Biochemist: The target is a PIN domain-containing protein: MRFLLDTHAFLWFVLNDTRLSREALGLISDPKNDLLISPASYWEIAIKVSLGKYEIPSSFQSWIEHQISINNFEILPIRIAHAAKVATLSFHHRDPFDRLLAAQALSEQIPIISADRKLDLYSIERKW

The starting minibinder is: MSRAEREMERKQRDLERRVKRMSEARGLNEIQFLRALRAATIYLKRHGEASDDIVREIIEQVLQ

Computed backbone of the complex, before any changes:
């Protein structure tokens, strides 16, 4: 089954962070599931690294590529249809990264792994 | 179930035991173990086998 990771679900998984729920850990670690990461997520992470808010052990590019490769994550590209969906999206979120993730999940009709209950205000299946 | 499917299931069970043993030897926590097991299982499905050297390398990559 295919799942979109939100930024925190991705980070908490790859950083071995216990804030990841037991259900999310089960879904992400199951090799039968296809886990998708958006460029919106690693763009957001890159911004936080550039601001000195995150410290990572290697260059950002090497680190992201390593995490995507070792965990066999698939990149879900940002398409014009996803951007178009953002333009009509209800303002339950103000964060542009969260808005784009919601738009991608809606457009692709895939569930999202996220602790963010605000996603329940859209027609998105949320797992946590 | 085909013979190939049964063989893959046996390989997966053996792989899980090997990953668990080697993860414990390296002091991996539960999340790290599950990350290693996922990566090793995907490797096994793609390549038909996953040697102890491959499992060891996967565990080192998870620790980075």
């Amino acid at each position: 089954m295919r799942f979109l990771l939100d930024t925190h679900a991705f980070l908490w998984f790859v950083l071995n962070d216990t804030r990841l729920s037991r259900e999310a850990l089960g879904l992400i670690s199951d090799p039968k599931n296809d886990l998708l990461i958006s460029p919106a997520s690693y763009w957001e992470i890159a911004i936080k690294v550039s601001l000195g808010k995150y410290e990572i052990p290697s260059s950002f590019q090497s680190w992201i590529e390593h995490q995507i490769s070792i965990n066999n994550f698939e990149i879900l590209p940002i398409r014009i249809a996803h951007a178009a969906k953002v333009a009509t999206l209800s303002f339950h979120h103000r964060d542009p990264f969260d808005r784009l993730l919601a738009a991608q999940a809606l457009s692709e009709q895939i569930p999202i792994i996220s602790a963010d209950r605000k996603l329940d205000l859209y027609s998105i299946e949320r797992k946590w | 179930m085909s013979r190939a499917e049964r063989e893959m299931e046996r390989k997966q069970r053996d792989l899980e035991r090997r990953v668990k043993r080697m993860s414990e030897a390296r002091g991996l926590n539960e999340i790290q173990f599950l990350r290693a097991l996922r990566a090793a299982t995907i490797y096994l499905k793609r390549h038909g086998e996953a040697s102890d050297d491959i499992v060891r390398e996967i565990i080192e990559q998870v620790l980075q």

Where do they meet?

Structural biologist: The binder's second helix lies across target F13, N16, L25, the I28 to N33 stretch, N71 and N72, while its third helix reaches target H66 and I70. Every structure and change in binding here is computed, not measured.

Biochemist: What does I31V+I58V do to the binder?

Structural biologist: I31 rests against target N16, T18 and L25; I58 has no lasting contact. By the model, this design is far less likely to bind, with no reliable placement. Shortening I31 may loosen its packing, but either mutation could be responsible.

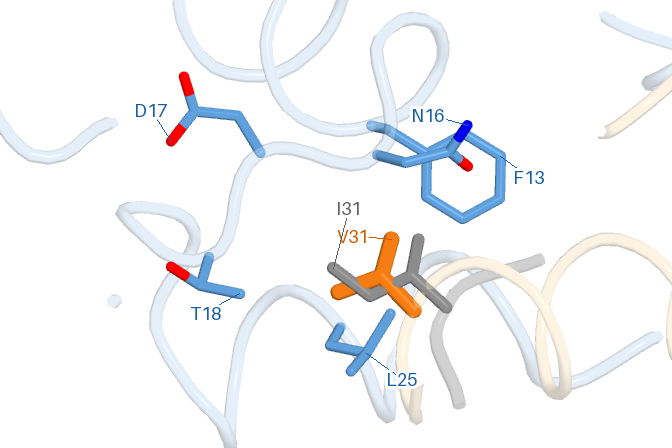
I31V, with the old side chain gray, the new one orange, and target F13, N16, D17, T18 and L25 blue. Throughout, dashed lines are the polar contacts of just the one model drawn; some don't hold up in repeat predictions, and the text doesn't count them.

Biochemist: And N29S, in a loop that grazes target N16?

Structural biologist: The model finds it more likely to bind, so it becomes the running best. Serine also just grazes N16, leaving the gain unexplained.

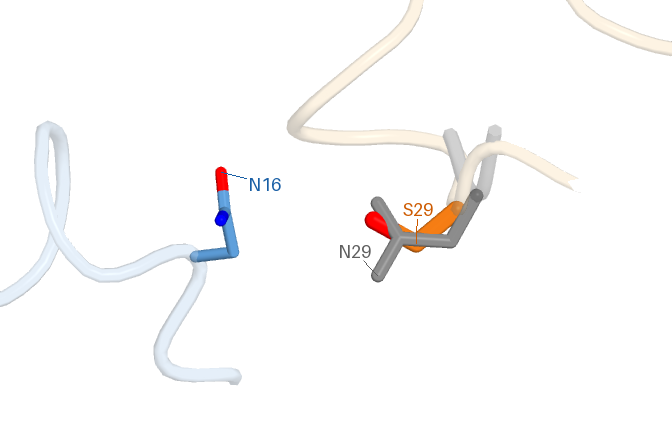
N29S beside target N16.

Biochemist: Binder T41 leans on target P31. What about T41M?

Structural biologist: Binding is predicted to be less likely, so threonine stays. Methionine still meets P31; perhaps a compact side chain fits that loop better.

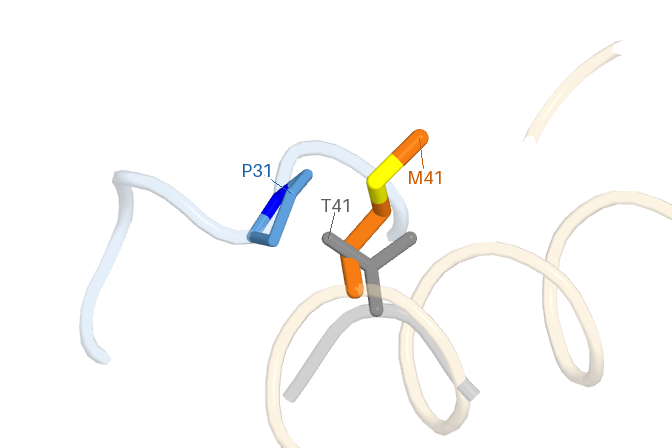
T41M beside target P31.

Biochemist: Next door, I42 touches target N72. How does I42S fare?

Structural biologist: It is less likely to bind, by the model, and is dropped. Serine still touches N72, and binder R38 gains target L35, but isoleucine's nonpolar bulk may be missed.

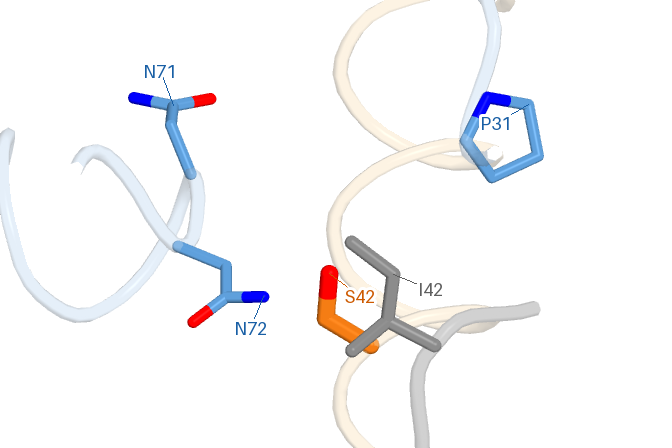
I42S with target P31, N71 and N72.

Biochemist: Take I31V+Q61E. I31 sits on target N16, T18 and L25, and Q61 on target H66 and I70.

Structural biologist: The model rates binding far less likely and cannot settle on a pose. Both I31V designs suffer, which casts suspicion on valine without isolating it.

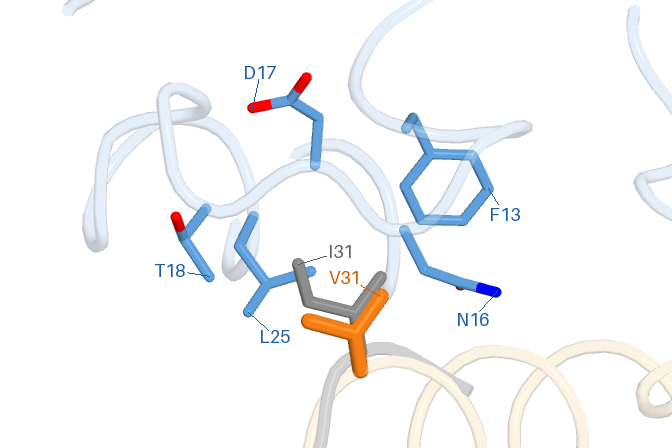
I31V with target F13, N16, D17, T18 and L25.

Biochemist: What about R38F? The arginine hydrogen-bonds to the target backbone at I28, D30 and N71, and lies against target S29.

Structural biologist: That design is far less likely to bind in the prediction, and its position is uncertain. Phenylalanine cannot donate hydrogen bonds to backbone carbonyls, a plausible cause.

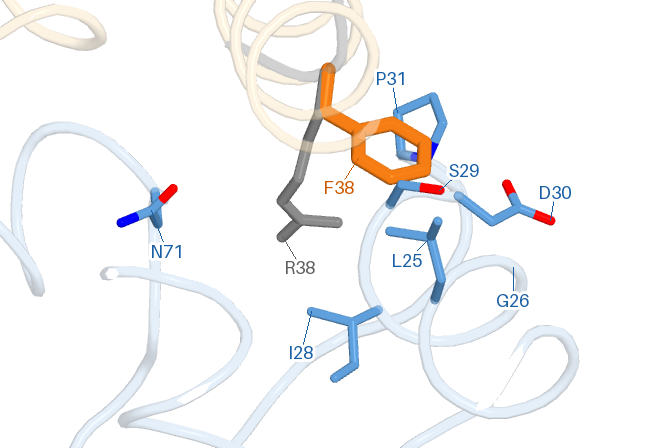
R38F overlaid on the earlier pose, near target I28, S29, D30 and N71.

Biochemist: And R35M+V62E?

Structural biologist: R35 covers target F13 and V14, hydrogen-bonding to V14's backbone, N16 and Q67; binder V62 has no regular partner. Modelled binding becomes far less likely, with no dependable pose to show which mutation matters. The running best still carries only N29S.

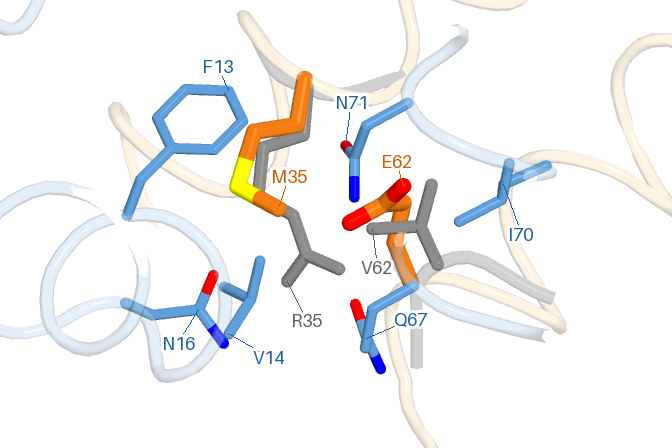
R35M+V62E overlaid on the earlier pose, near target F13, V14, N16, Q67 and I70.

Biochemist: Suppose I42, against target N72, takes a charge: I42K.

Structural biologist: Less likely to bind, says the model. Yet lysine keeps N72, touches target P31 and hydrogen-bonds to its backbone, while binder R35 gains a bond to target N71. As with serine, a polar replacement seems to suit this spot less well.

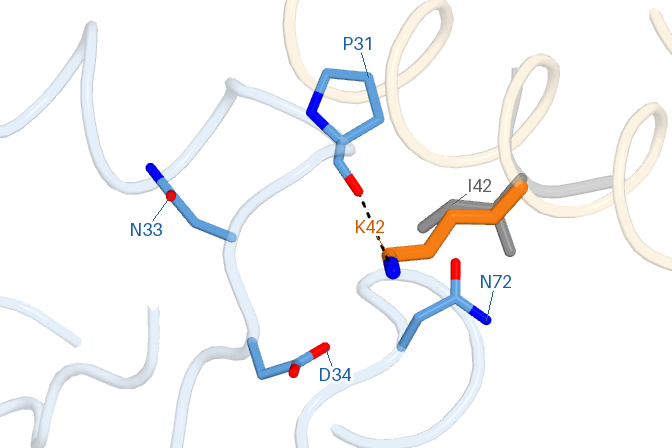
I42K with target P31, N33, D34 and N72.

Biochemist: The binder's terminal Q64 brushes target P57 and H66. Does Q64T matter?

Structural biologist: It makes predicted binding less likely, so glutamine stays. Threonine has the same faint contacts, which offer no explanation.

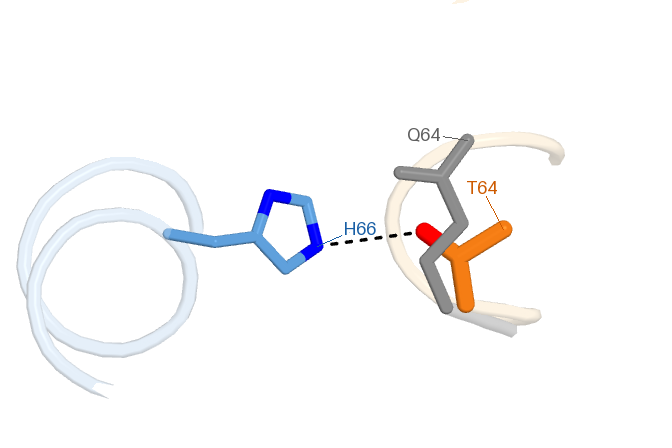
Q64T beside target H66.

Biochemist: How about G48P, at a loop position with no persistent target contact?

Structural biologist: By the model it is more likely to bind, and it joins N29S in the running best. Proline has no persistent contact either, though binder V62 now meets target I70. A stiffer loop may help position the third helix.

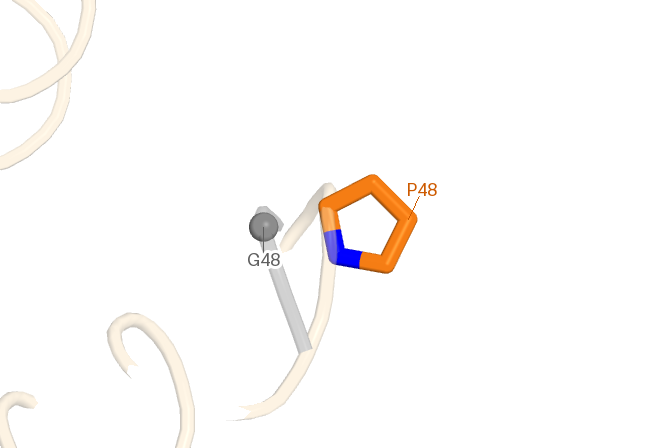
G48P, with no target residue close enough to draw.

Biochemist: Now R35M+A39T. R35 engages target F13, V14 and N16, while A39 skims target I70.

Structural biologist: The pair is more likely to bind, according to the model, and both are carried forward. M35 lies against target F13 and N71, and T39 presses on I70 and hydrogen-bonds to its backbone. Binder I31 gains target F13 and R38 gains target P31 and N33, while V62 loses I70. Threonine's new bond may help, but this design alone cannot assign credit.

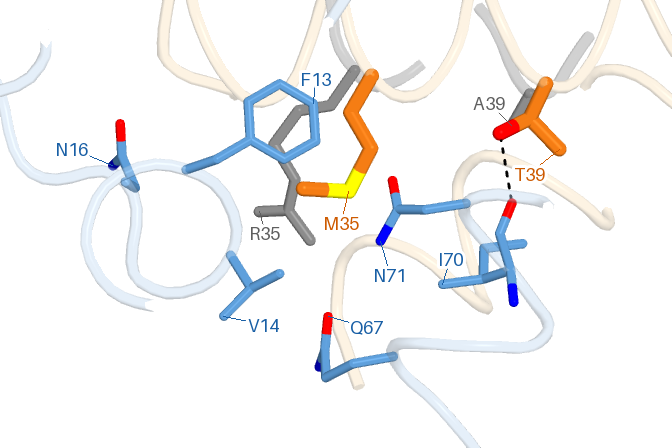
R35M+A39T with target F13, V14, N16, I70 and N71.

Biochemist: What of E57N, where the third helix makes no steady contact?

Structural biologist: It is about as likely to bind, by the model, and is not kept. Asparagine also stays clear of the target; binder I42 loses a contact with target P31 at no apparent cost.

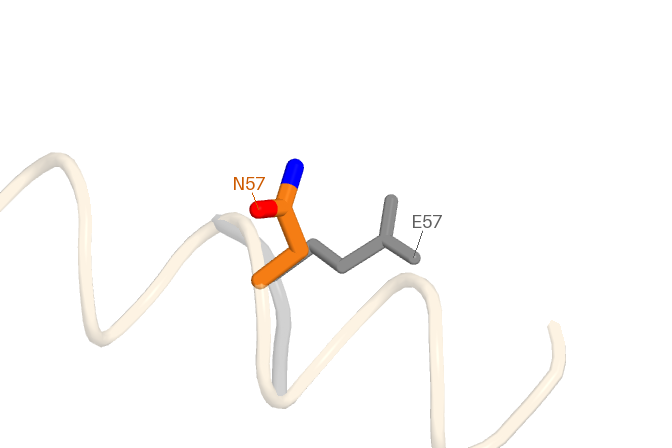
E57N, with no target residue within drawing range.

Biochemist: R38 now bonds to the target backbone at I28, N33 and N71, and touches target S29 and P31. What does R38K do?

Structural biologist: Binding is far less likely in the model, which finds no convincing pose. Positive charge alone seems insufficient: lysine lacks the broad, flat guanidinium group that can bridge separate carbonyls.

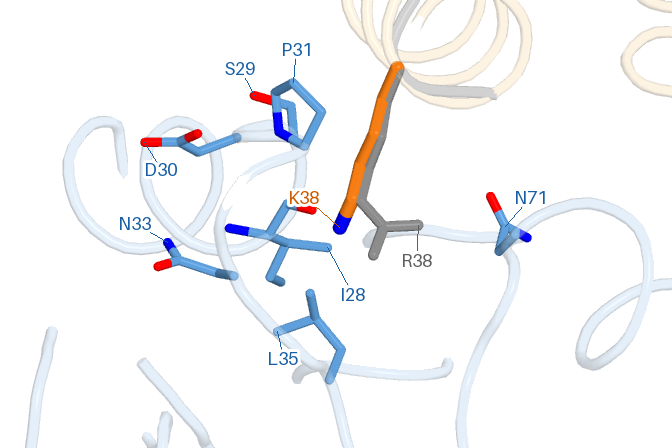
R38K overlaid on the earlier pose, near target I28, S29, P31, N33 and N71.

Biochemist: And the reversal M35R, where methionine meets target F13 and N71?

Structural biologist: The model finds it about equally likely to bind, so methionine remains. Arginine touches F13 and regains its bonds to target V14 and N16, while binder I31 loses F13 and R38 loses target P31. This points to A39T as the source of the earlier gain. It also makes V62E the likelier problem in R35M+V62E, although that background differs.

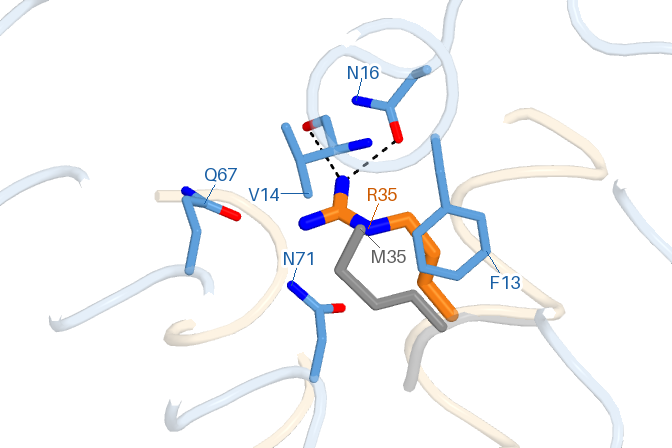
M35R with target F13, V14, N16, Q67 and N71.

Biochemist: In the running best, binder S29 hydrogen-bonds to target N16. What happens with S29T?

Structural biologist: The predicted likelihood of binding hardly moves, and serine stays. Threonine only brushes N16, suggesting that bond contributes little.

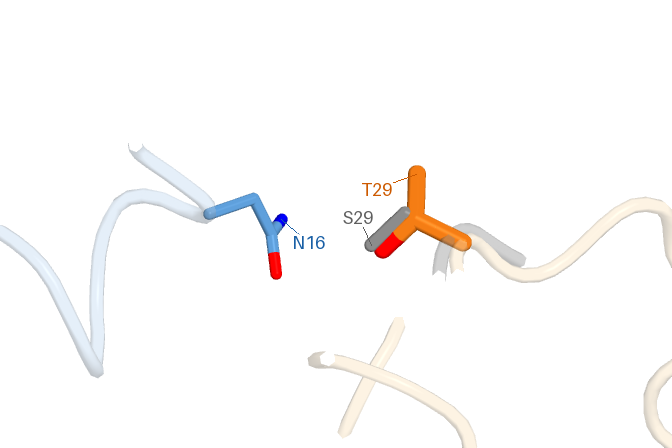
Binder S29T beside target N16.

Biochemist: Consider R38K+R46E. R38 holds the target backbone at I28, N33 and N71, and R46 just reaches target N72.

Structural biologist: This design is far less likely to bind, by the model, and has no trustworthy placement. R38K does that alone, so the effect of R46E is unreadable.

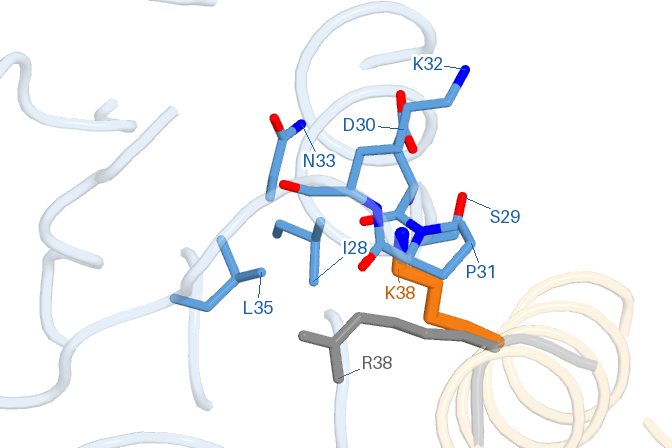
R38K overlaid on the earlier pose, near target I28, S29, P31 and N33.

Biochemist: What about I31Y+Q61S? I31 contacts target F13, N16 and L25; Q61 touches target I70 and bonds through its backbone to target H66.

Structural biologist: The model makes binding far less likely, so neither is kept. Both new residues retain those contacts, and tyrosine adds target L20 and D17, bonding to D17's backbone. Binder L34 gains target S29 and V62 gains I70, but binder Q32 loses N16 and T39 stops resting on I70. The bulky ring may shift the helix, though Q61S could contribute.

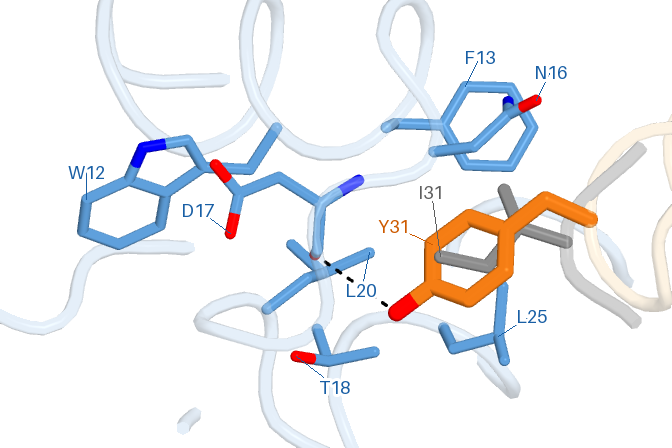
I31Y with target F13, N16, D17, L20 and L25.

Biochemist: And R38N, replacing the arginine that bridges target I28, N33 and N71?

Structural biologist: Far less likely to bind, the model says, with no clear pose. Asparagine can donate hydrogen bonds, but it is neutral and probably too short to span those carbonyls.

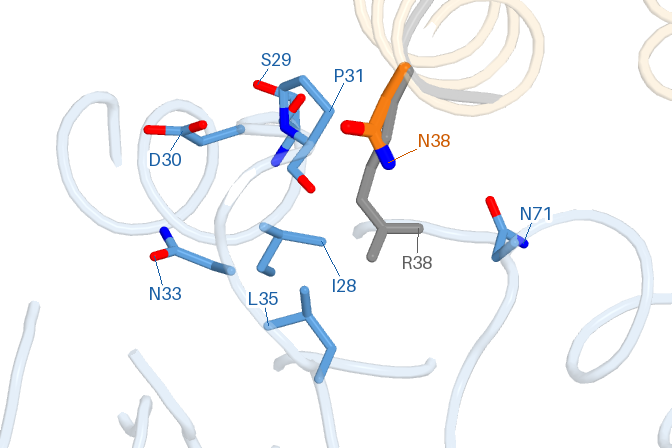
R38N overlaid on the earlier pose, near target I28, S29, P31, N33 and N71.

Biochemist: Which design comes out best overall?

Structural biologist: N29S+R35M+A39T+G48P, which by the model is far more likely to bind than the start and has a confidently predicted interface: MSRAEREMERKQRDLERRVKRMSEARGLSEIQFLMALRTATIYLKRHPEASDDIVREIIEQVLQ

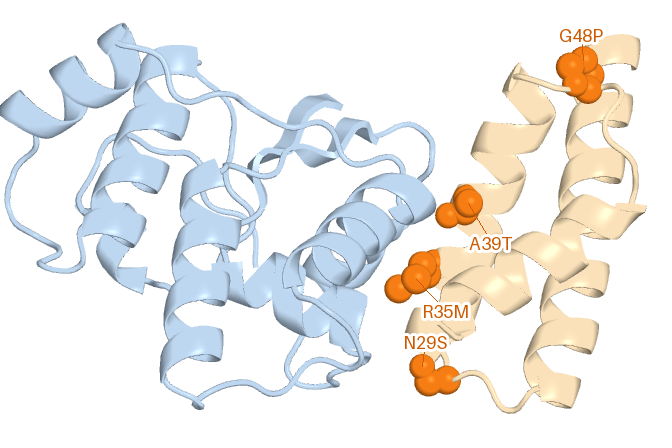
The final complex, with the target pale blue, the binder pale orange and the changed side chains as orange spheres.

Biochemist: So what does this target want from a binder?

Structural biologist: The predictions most clearly favor arginine at binder position 38, bonded to the target backbone; lysine, asparagine and phenylalanine all fall far short. They favor threonine at 39 against target I70, threonine at 41 on target P31, and isoleucine at 42 by target P31 and N72. Isoleucine at 31 appears to suit target F13, N16 and L25, though it is only changed alongside other residues. Position 35 accepts methionine or arginine over F13.

The modelled interface also uses binder E30 in a salt bridge with target R22, Q32 on target N16, L34 on target L25, and Q61 on target H66 and I70, none examined alone. Outside the binder's helices, serine at 29, proline at 48 and glutamine at 64 are favored, with threonine doing about as well at 29.

The predictions argue against methionine at 41, serine or lysine at 42, threonine at 64 and, less certainly, resizing 31 or placing glutamate at 62. Extra contacts alone do not make a design more likely to bind in the model.